Client: The target is nitroreductase: MADYIPPSLDWVREQVELYESSGGTKGTTLMDTGMPCILVTHTGNKTGGIRKIPLMRVEVNGNYVLIGSMGGQPKNPVWVYNIRANPEVQIRDKTDVFDMHVREVTDEQEREKLWAAGVAAYPPYDDYQAKTSRKIPVFVAEPR

The starting antibody Fv is: VH: QVQLQESGPGLVKPSETLSLTCTVSGFDIFDGFLHWVRQAPGKGLEWLGVIIDFGFAKYNTPFTSRLTISVDTSKNQFSLKLSSVTAADTAVYYCARRGVGATDHWGQGTLVTVSS VL: EIVLTQSPDFQSVTPKEKVTITCRASQSVDQSLHWYQQKPDQSPKLLIKHSDILHSGIPSRFSGSGSGTDFTLTINSLEAEDAATYYCQQTHSMPKTFGQGTKLEIK

Computed backbone of the complex, before any changes:
Amino acid sequence: MADYIPPSLDWVREQVELYESSGGTKGTTLMDTGMPCILVTHTGNKTGGIRKIPLMRVEVNGNYVLIGSMGGQPKNPVWVYNIRANPEVQIRDKTDVFDMHVREVTDEQEREKLWAAGVAAYPPYDDYQAKTSRKIPVFVAEPR
Amino acid sequence: QVQLQESGPGLVKPSETLSLTCTVSGFDIFDGFLHWVRQAPGKGLEWLGVIIDFGFAKYNTPFTSRLTISVDTSKNQFSLKLSSVTAADTAVYYCARRGVGATDHWGQGTLVTVSS
Amino acid sequence: EIVLTQSPDFQSVTPKEKVTITCRASQSVDQSLHWYQQKPDQSPKLLIKHSDILHSGIPSRFSGSGSGTDFTLTINSLEAEDAATYYCQQTHSMPKTFGQGTKLEIK
């Protein structure tokens, strides 16, 4: 049985702990914005350990859009590499928990539509992309 | 030890800019959410604005044209500037750190009086 | 904007009494409602977070409850040092808002 590896940043760890320990009734908005977040449980690429990360909730037709923005920093967040290596994830959306498969969006037209859905949910994504030269990766999580 | 310390002039003339600095220690300046709250004498607490995600700021609606909140990571400081002040801006100004939702650390507060 | 209305505005209380303060939100804030205590000339102090979670170091005589629009702070056996002004705060939606405050004084 793989061990849980908590997030290293205090606020991220606190968000995950609150969301999980309440069964999805507390800690369900990100950065005090009032905007809903989801928890993505995934497998560490190098360690095989269980990882959890809160992400902005972007939902399209029963699928979740995962955006590796990291605030426009020059490097991808670690979870991007983890889900590329193991695309089987669990997503908590409030009290609901789903087993999902993640695929990276490489088609330009699909990416543009899903990016627009992300910006509609969280407008700063456009500012983040403008801040960096890396093309921020976009993923879609689909029901298994 | 999380610490927050407000500093700046205690007296500002009407129509001028109120400028305050919050010096932080004991945590990464982006690990938590830094915000300003003020309290007019004998009145309740009023939320002013917050630094969110890597230095982007959000402001309370009445202050969007007058308020700037910014961060200087090299000095572990974040700042408030409020332009075109009037006597209604006389208050104790607090910088504070939020965890997830709740404000768990408050500065000591600094009184700013707007008077000729 | 979500308006928080506290009741009462003021209450004169006797030590060892049970004291109840309410906070009503103009629309649902789920459980993103927090309680602070402020004594004269002091910064606010967090008491209860996320409606019903006691903050570390706060005496167990304080408790909170509620979800949605109706919230309660309870002091179960008041002590003299509990004379203060109490504020609720919602963090569900921007702008973050506080209640108007409830002042407790000792008789």
């Amino acid at each position: 049985m793989a061990d849980y590896i908590p997030p290293s940043l205090d606020w991220v760890r606190e968000q995950v702990e609150l969301y999980e320990s309440s069964g999805g009734t507390k800690g369900t908005t990100l950065m005090d914005t009032g905007m809903p977040c989801i928890l993505v449980t995934h497998t560490g690429n190098k360690t095989g350990g269980i990882r959890k990360i809160p992400l902005m909730r972007v939902e399209v037709n029963g699928n979740y859009v995962l955006i590796g923005s990291m605030g426009g920093q020059p490097k991808n967040p670690v979870w991007v590499y983890n889900i590329r290596a193991n695309p089987e994830v669990q997503i908590r959306d409030k009290t609901d928990v789903f087993d999902m498969h993640v695929r990276e969006v490489t088609d330009e037209q699909e990416r543009e539509k899903l990016w627009a859905a992300g910006v509609a949910a969280y407008p700063p994504y456009d500012d983040y992309q403008a801040k960096t030269s890396r093309k921020i990766p976009v993923f879609v999580a689909e029901p298994r | 030890q999380v610490q927050l310390q407000e500093s700046g002039p205690g007296l500002v003339k009407p129509s001028e800019t109120l400028s305050l600095t919050c010096t932080v220690s004991g945590f990464d300046i982006f690990d938590g959410f830094l915000h300003w709250v003020r309290q007019a004498p004998g009145k309740g607490l009023e939320w002013l604005g917050v630094i969110i995600d890597f230095g982007f700021a959000k402001y309370n609606t009445p202050f969007t044209s007058r308020l700037t909140i910014s961060v200087d990571t090299s000095k572990n400081q974040f700042s408030l500037k409020l332009s075109s002040v009037t006597a209604a801006d006389t208050a104790v100004y607090y910088c504070a750190r939020r965890g997830v939702g709740a404000t768990d650390h408050w500065g000591q507060g600094t009184l700013v009086t707007v008077s000729s | 904007e979500i308006v928080l209305t506290q009741s009462p505005d003021f209450q004169s209380v006797t030590p060892k009494e049970k004291v109840t303060i309410t906070c009503r939100a103009s629309q649902s804030v789920d459980q993103s409602l927090h309680w602070y205590q402020q004594k004269p000339d002091q910064s606010p102090k967090l008491l209860i977070k996320h409606s019903d979670i006691l903050h570390s170091g706060i005496p167990s005589r304080f408790s909170g409850s509620g979800s949605g629009t109706d919230f309660t702070l309870t002091i179960n056996s008041l002590e003299a040092e509990d004379a203060a002004t109490y504020y609720c705060q919602q963090t569900h939606s921007m702008p973050k808002t506080f209640g108007q405050g409830t002042k407790l004084e000792i008789k």

Consultant: All structures and binding outcomes here are computed predictions, not measurements.

Client: Numbering the heavy chain (HC) and light chain (LC) each sequentially, what does LC M94A do?

Consultant: It is predicted to weaken binding. Met94 in CDR-L3 only grazes target Asp32, but alanine keeps no steady contact, and the backbone hydrogen bond between LC His92 and target Gly34 disappears. The larger side chain may help position this loop.

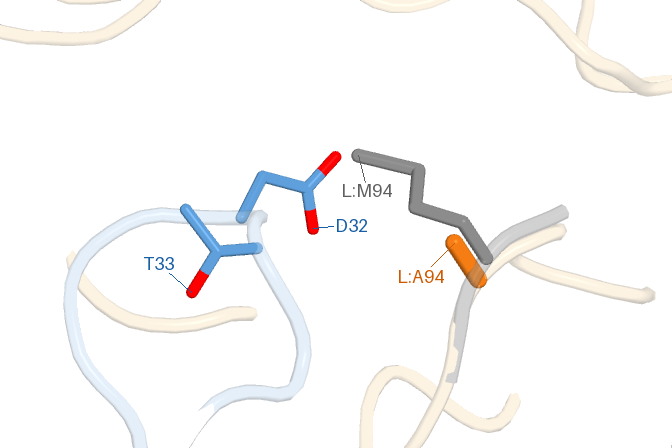
LC M94A beside target Asp32 and Thr33, with the old side chain gray, the new one orange and target residues blue. Throughout, dashed lines are the polar contacts of just the one model drawn; some don't hold up in repeat predictions, and the text doesn't count them.

Client: What about LC H50M?

Consultant: The modelled interaction gets weaker. Both side chains in this CDR-L2 position rest against target Leu18 and Lys26, so local packing doesn't explain it. Elsewhere, some contacts form while others break, including that bond to target Gly34.

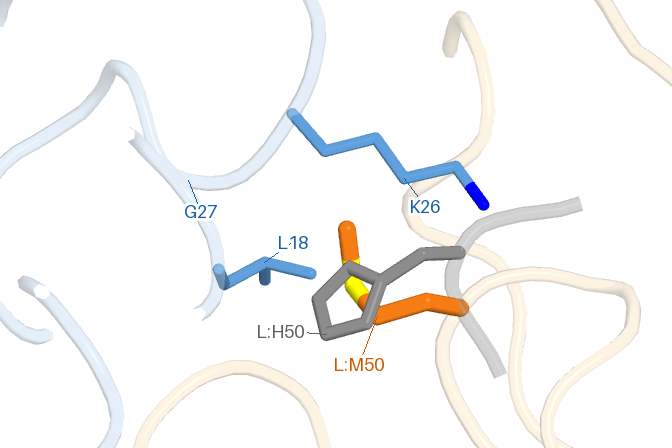
LC H50M with target Leu18, Lys26 and Gly27.

Client: And HC F56Y?

Consultant: Predicted binding is about the same, so the starting design remains the baseline. Phe56 in CDR-H2 lies against target Asp127 and Tyr128, whereas tyrosine finds no lasting partner, suggesting that this packing contributes little.

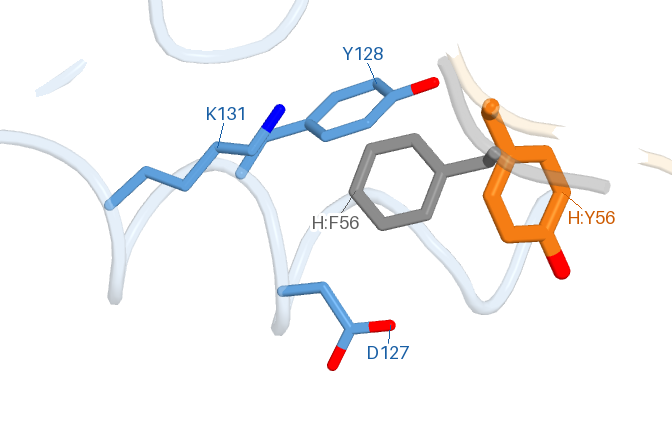
HC F56Y with target Asp127, Tyr128 and Lys131.

Client: How does LC S32D fare?

Consultant: It is expected to enhance affinity and joins the baseline. Serine in this CDR-L1 position has no steady contact, and aspartate merely brushes target Thr29, while LC Ile53 leaves target Lys26. A carboxylate could suit this polar loop, but the contacts offer no clear explanation.

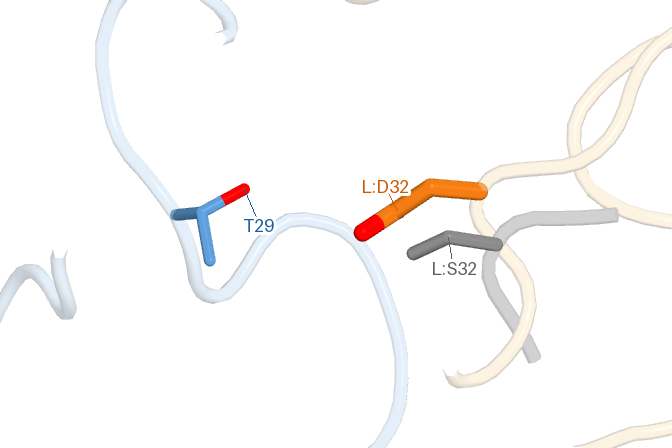
LC S32D beside target Thr29.

Client: What happens with LC M94T?

Consultant: The calculation disfavors it, so methionine stays. Its light contacts with target Met31, Asp32 and Thr33 dwindle to Asp32 alone. Like alanine, threonine may lack the reach needed in this pose.

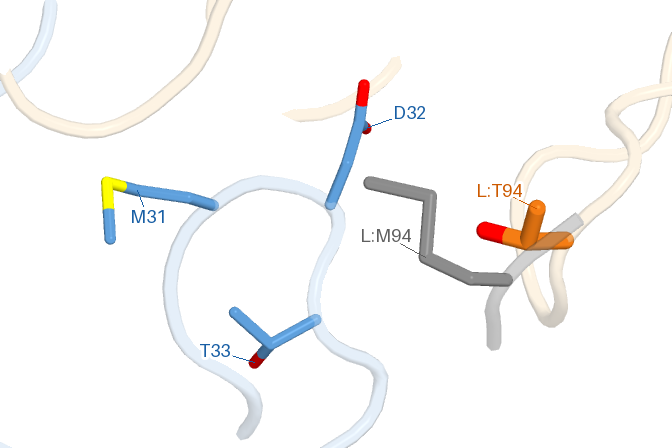
LC M94T with target Met31, Asp32 and Thr33.

Client: And the pair LC H92N/M94T?

Consultant: The modelled interaction gets stronger, and both replacements enter the baseline. The pose shifts. LC Asn92 hydrogen-bonds to target Thr28, while LC Thr94 takes over the backbone bond to target Gly34 and adds another through its hydroxyl. HC Phe33 gains packing against target Leu30 and Thr33, and HC Ile52 against target Met35, though HC Asp31 leaves target Leu9 and Asp10.

Since M94T alone is disfavored, the two may cooperate in reseating CDR-L3. Without a trial of H92N alone, their shares remain uncertain.

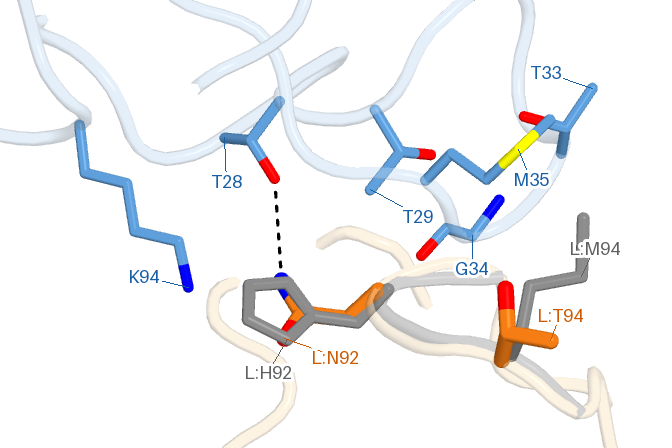
LC H92N/M94T near target Thr28, Thr33 and Gly34, with the old binder laid onto the new pose.

Client: What does HC F56Y/G99N do?

Consultant: This design is less likely to bind, by the model. HC Tyr56 keeps target Pro124, trades Pro123 for Tyr128 and hydrogen-bonds to Asp127. In CDR-H3, where glycine skims target Met31, HC Asn99 meets target Trp11 and bonds to Glu14. However, the pose shifts, undoing the packing just gained by HC Phe33 and Ile52. That may outweigh the new bonds, though neither replacement can be blamed alone.

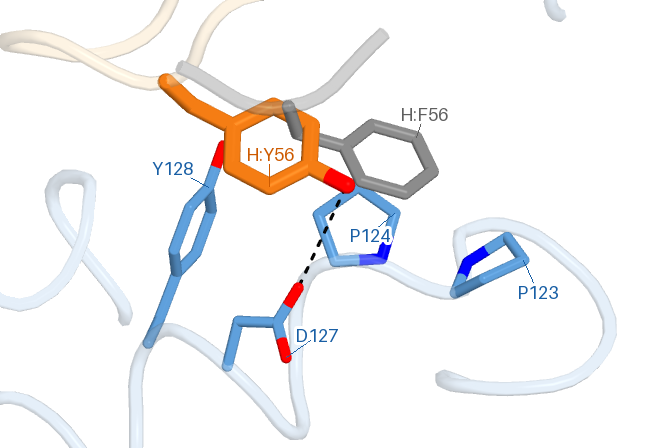
HC F56Y with target Pro123, Pro124, Asp127 and Tyr128.

Client: How about HC D31Y?

Consultant: It is predicted to strengthen binding and is carried forward. Aspartate in this CDR-H1 position hardly reaches target Met31, whereas tyrosine settles against target Leu9. An aromatic ring suits that hydrophobic partner, perhaps offsetting contacts lost elsewhere with target Asp10, Glu14 and Lys26.

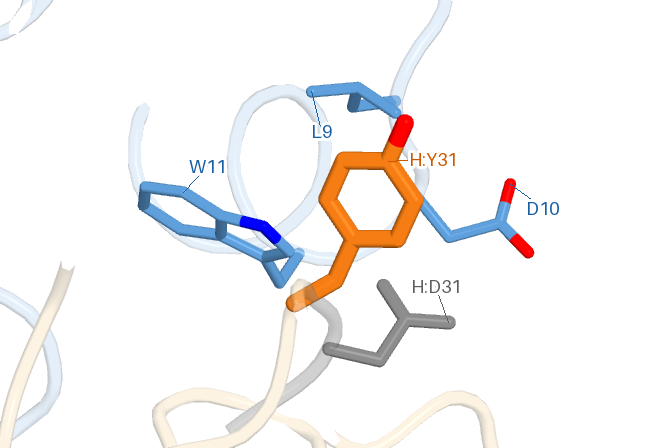
HC D31Y with target Leu9, Asp10 and Trp11.

Client: And LC T91S?

Consultant: Expected affinity is essentially unchanged, and the baseline keeps threonine. Either CDR-L3 residue sits against target Asp32 and bonds through its backbone to target Thr29, so the methyl group seems dispensable. Serine adds a backbone bond to target Gly34 without evident benefit.

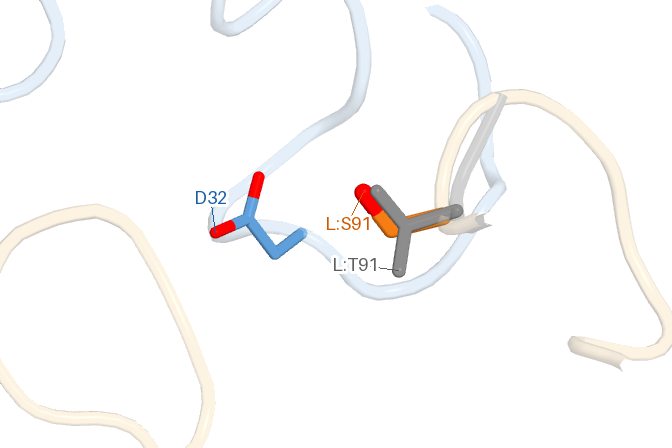
LC T91S beside target Asp32.

Client: What comes of HC G101Y?

Consultant: The modelled interaction gets far weaker. Glycine in CDR-H3 lightly touches target Glu14, while tyrosine bonds to the backbone of target Gly27. The binder shifts, parting HC Ile52 from target Met35 and HC Phe54 from target Gln73. Despite new CDR-H1 contacts, the ring seems too bulky for the baseline pose.

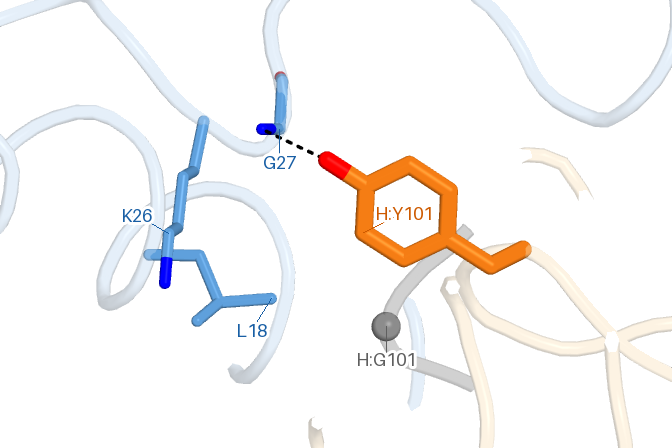
HC G101Y near target Leu18, Lys26 and Gly27, with the old binder laid onto the new pose.

Client: What about HC A57T?

Consultant: The calculation has no real preference, so alanine stays. Neither residue at this CDR-H2 position makes sustained contact with the target.

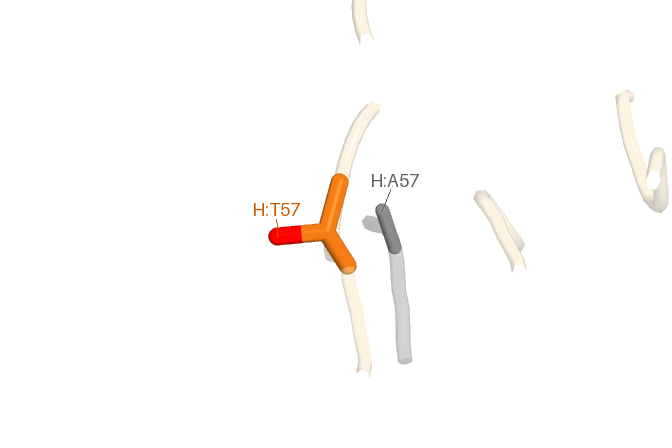
HC A57T, with no target residue close enough to be drawn.

Client: And HC V100I/LC K96E?

Consultant: Together they are expected to reduce affinity. Isoleucine in CDR-H3 retains valine's contacts with target Glu14, Gln15 and Met31 but loses Leu18. In CDR-L3, lysine bonds to the backbone of target Asp32 and leans on Thr33, while glutamate only grazes them. The salt bridge from HC Arg98 to target Asp32 also breaks. Charge repulsion is plausible, but this trial doesn't separate the replacements.

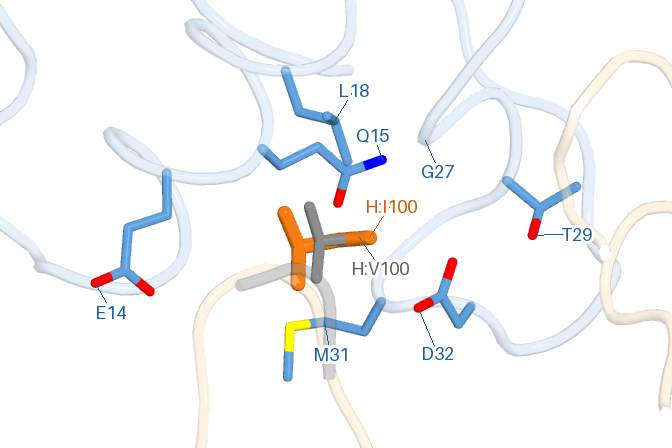
HC V100I among target residues including Glu14, Gln15, Leu18 and Met31.

Client: How does HC R98Y turn out?

Consultant: It is strongly disfavored by the calculation. Tyrosine still contacts target Asp32 and bonds to its backbone, but a neutral ring cannot replace this CDR-H3 arginine's salt bridge. CDR-L1 also loses contacts with target Thr28 and Lys94. The positive charge appears to matter more than simply reaching the aspartate.

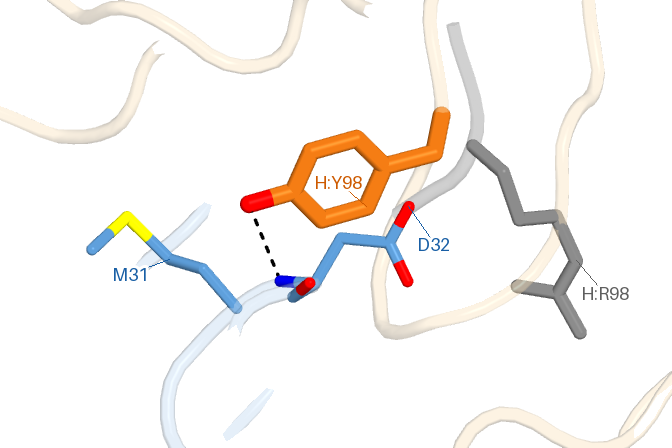
HC R98Y with target Met31 and Asp32.

Client: What does HC V100Y do?

Consultant: It is predicted to weaken binding greatly. Tyrosine keeps target Glu14, Gln15 and Leu18, loses Met31, and adds Gly27 along with hydrogen bonds to Glu14 and Thr29. Yet the pose moves, pulling HC Ile52 off target Met35 and Tyr122, and HC Phe56 off target Pro124. Compact valine probably fills this space without displacing CDR-H2.

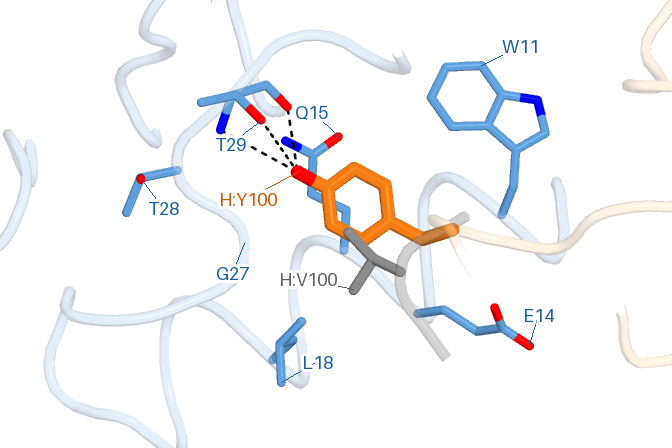
HC V100Y among target residues including Glu14, Gln15, Leu18, Gly27 and Thr29.

Client: And HC H35Y?

Consultant: By the model, it is much less likely to bind. Histidine in CDR-H1 just brushes target Asp32, whereas tyrosine presses against it and forms a hydrogen bond. Other contacts appear too, but HC Ile52 again loses target Met35 and Tyr122, and LC Asp30 loses target Thr25. Crowding around the target aspartate may be responsible.

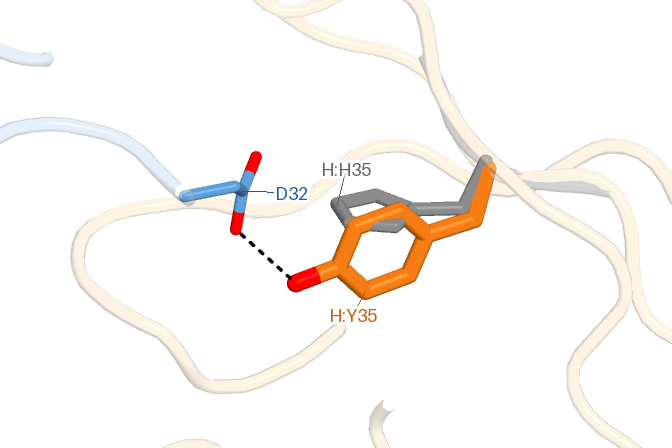
HC H35Y beside target Asp32, with the old binder laid onto the new pose.

Client: Which design comes out best overall?

Consultant: The one carrying HC D31Y and LC S32D/H92N/M94T. It is predicted to bind far more strongly than the start, with a confidently modelled interface.

Its sequence is: VH: QVQLQESGPGLVKPSETLSLTCTVSGFDIFYGFLHWVRQAPGKGLEWLGVIIDFGFAKYNTPFTSRLTISVDTSKNQFSLKLSSVTAADTAVYYCARRGVGATDHWGQGTLVTVSS VL: EIVLTQSPDFQSVTPKEKVTITCRASQSVDQDLHWYQQKPDQSPKLLIKHSDILHSGIPSRFSGSGSGTDFTLTINSLEAEDAATYYCQQTNSTPKTFGQGTKLEIK

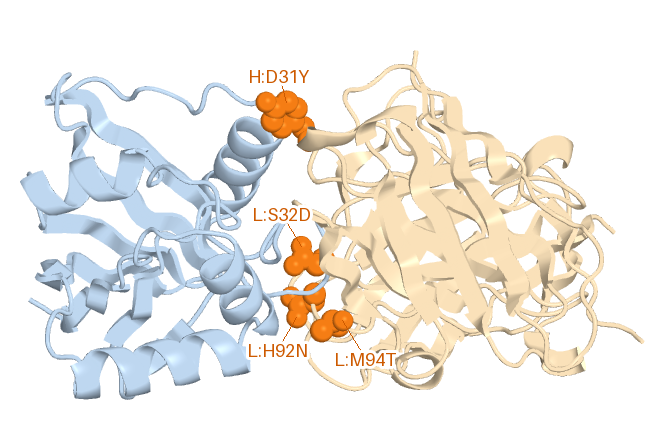
The whole final complex, with the target pale blue, the binder pale orange and side chains that differ from the start as orange spheres.

Client: So what does this target want from a binder?

Consultant: The predictions favor positive side chains around target Asp32, with HC Arg98 forming the salt bridge and LC Lys96 bonding to its backbone. They favor compact polar residues along the same target loop: in the final pose, LC Asp32 bonds to target Gly27 and Thr28, LC Asn92 to target Thr28, and LC Thr94 to target Gly34. That threonine is favored only alongside the asparagine. LC Asp30 and Asp52 supply negative partners for target Lys94 and Lys26, respectively.

For packing, the favored design places aromatic HC Tyr31 on target Leu9, HC Phe33 on target Met31 and Thr33, and HC Phe54 by target Met70. Aliphatic HC Val100 meets target Leu18 and Met31, and HC Ile52 meets target Met35 and Tyr122.

The calculations argue against tyrosine at HC 35, 98, 100 or 101, and possibly against an acid at LC 96. They repeatedly disfavor new hydrogen bonds that come at the expense of the Arg98 salt bridge or the Ile52 packing in HC.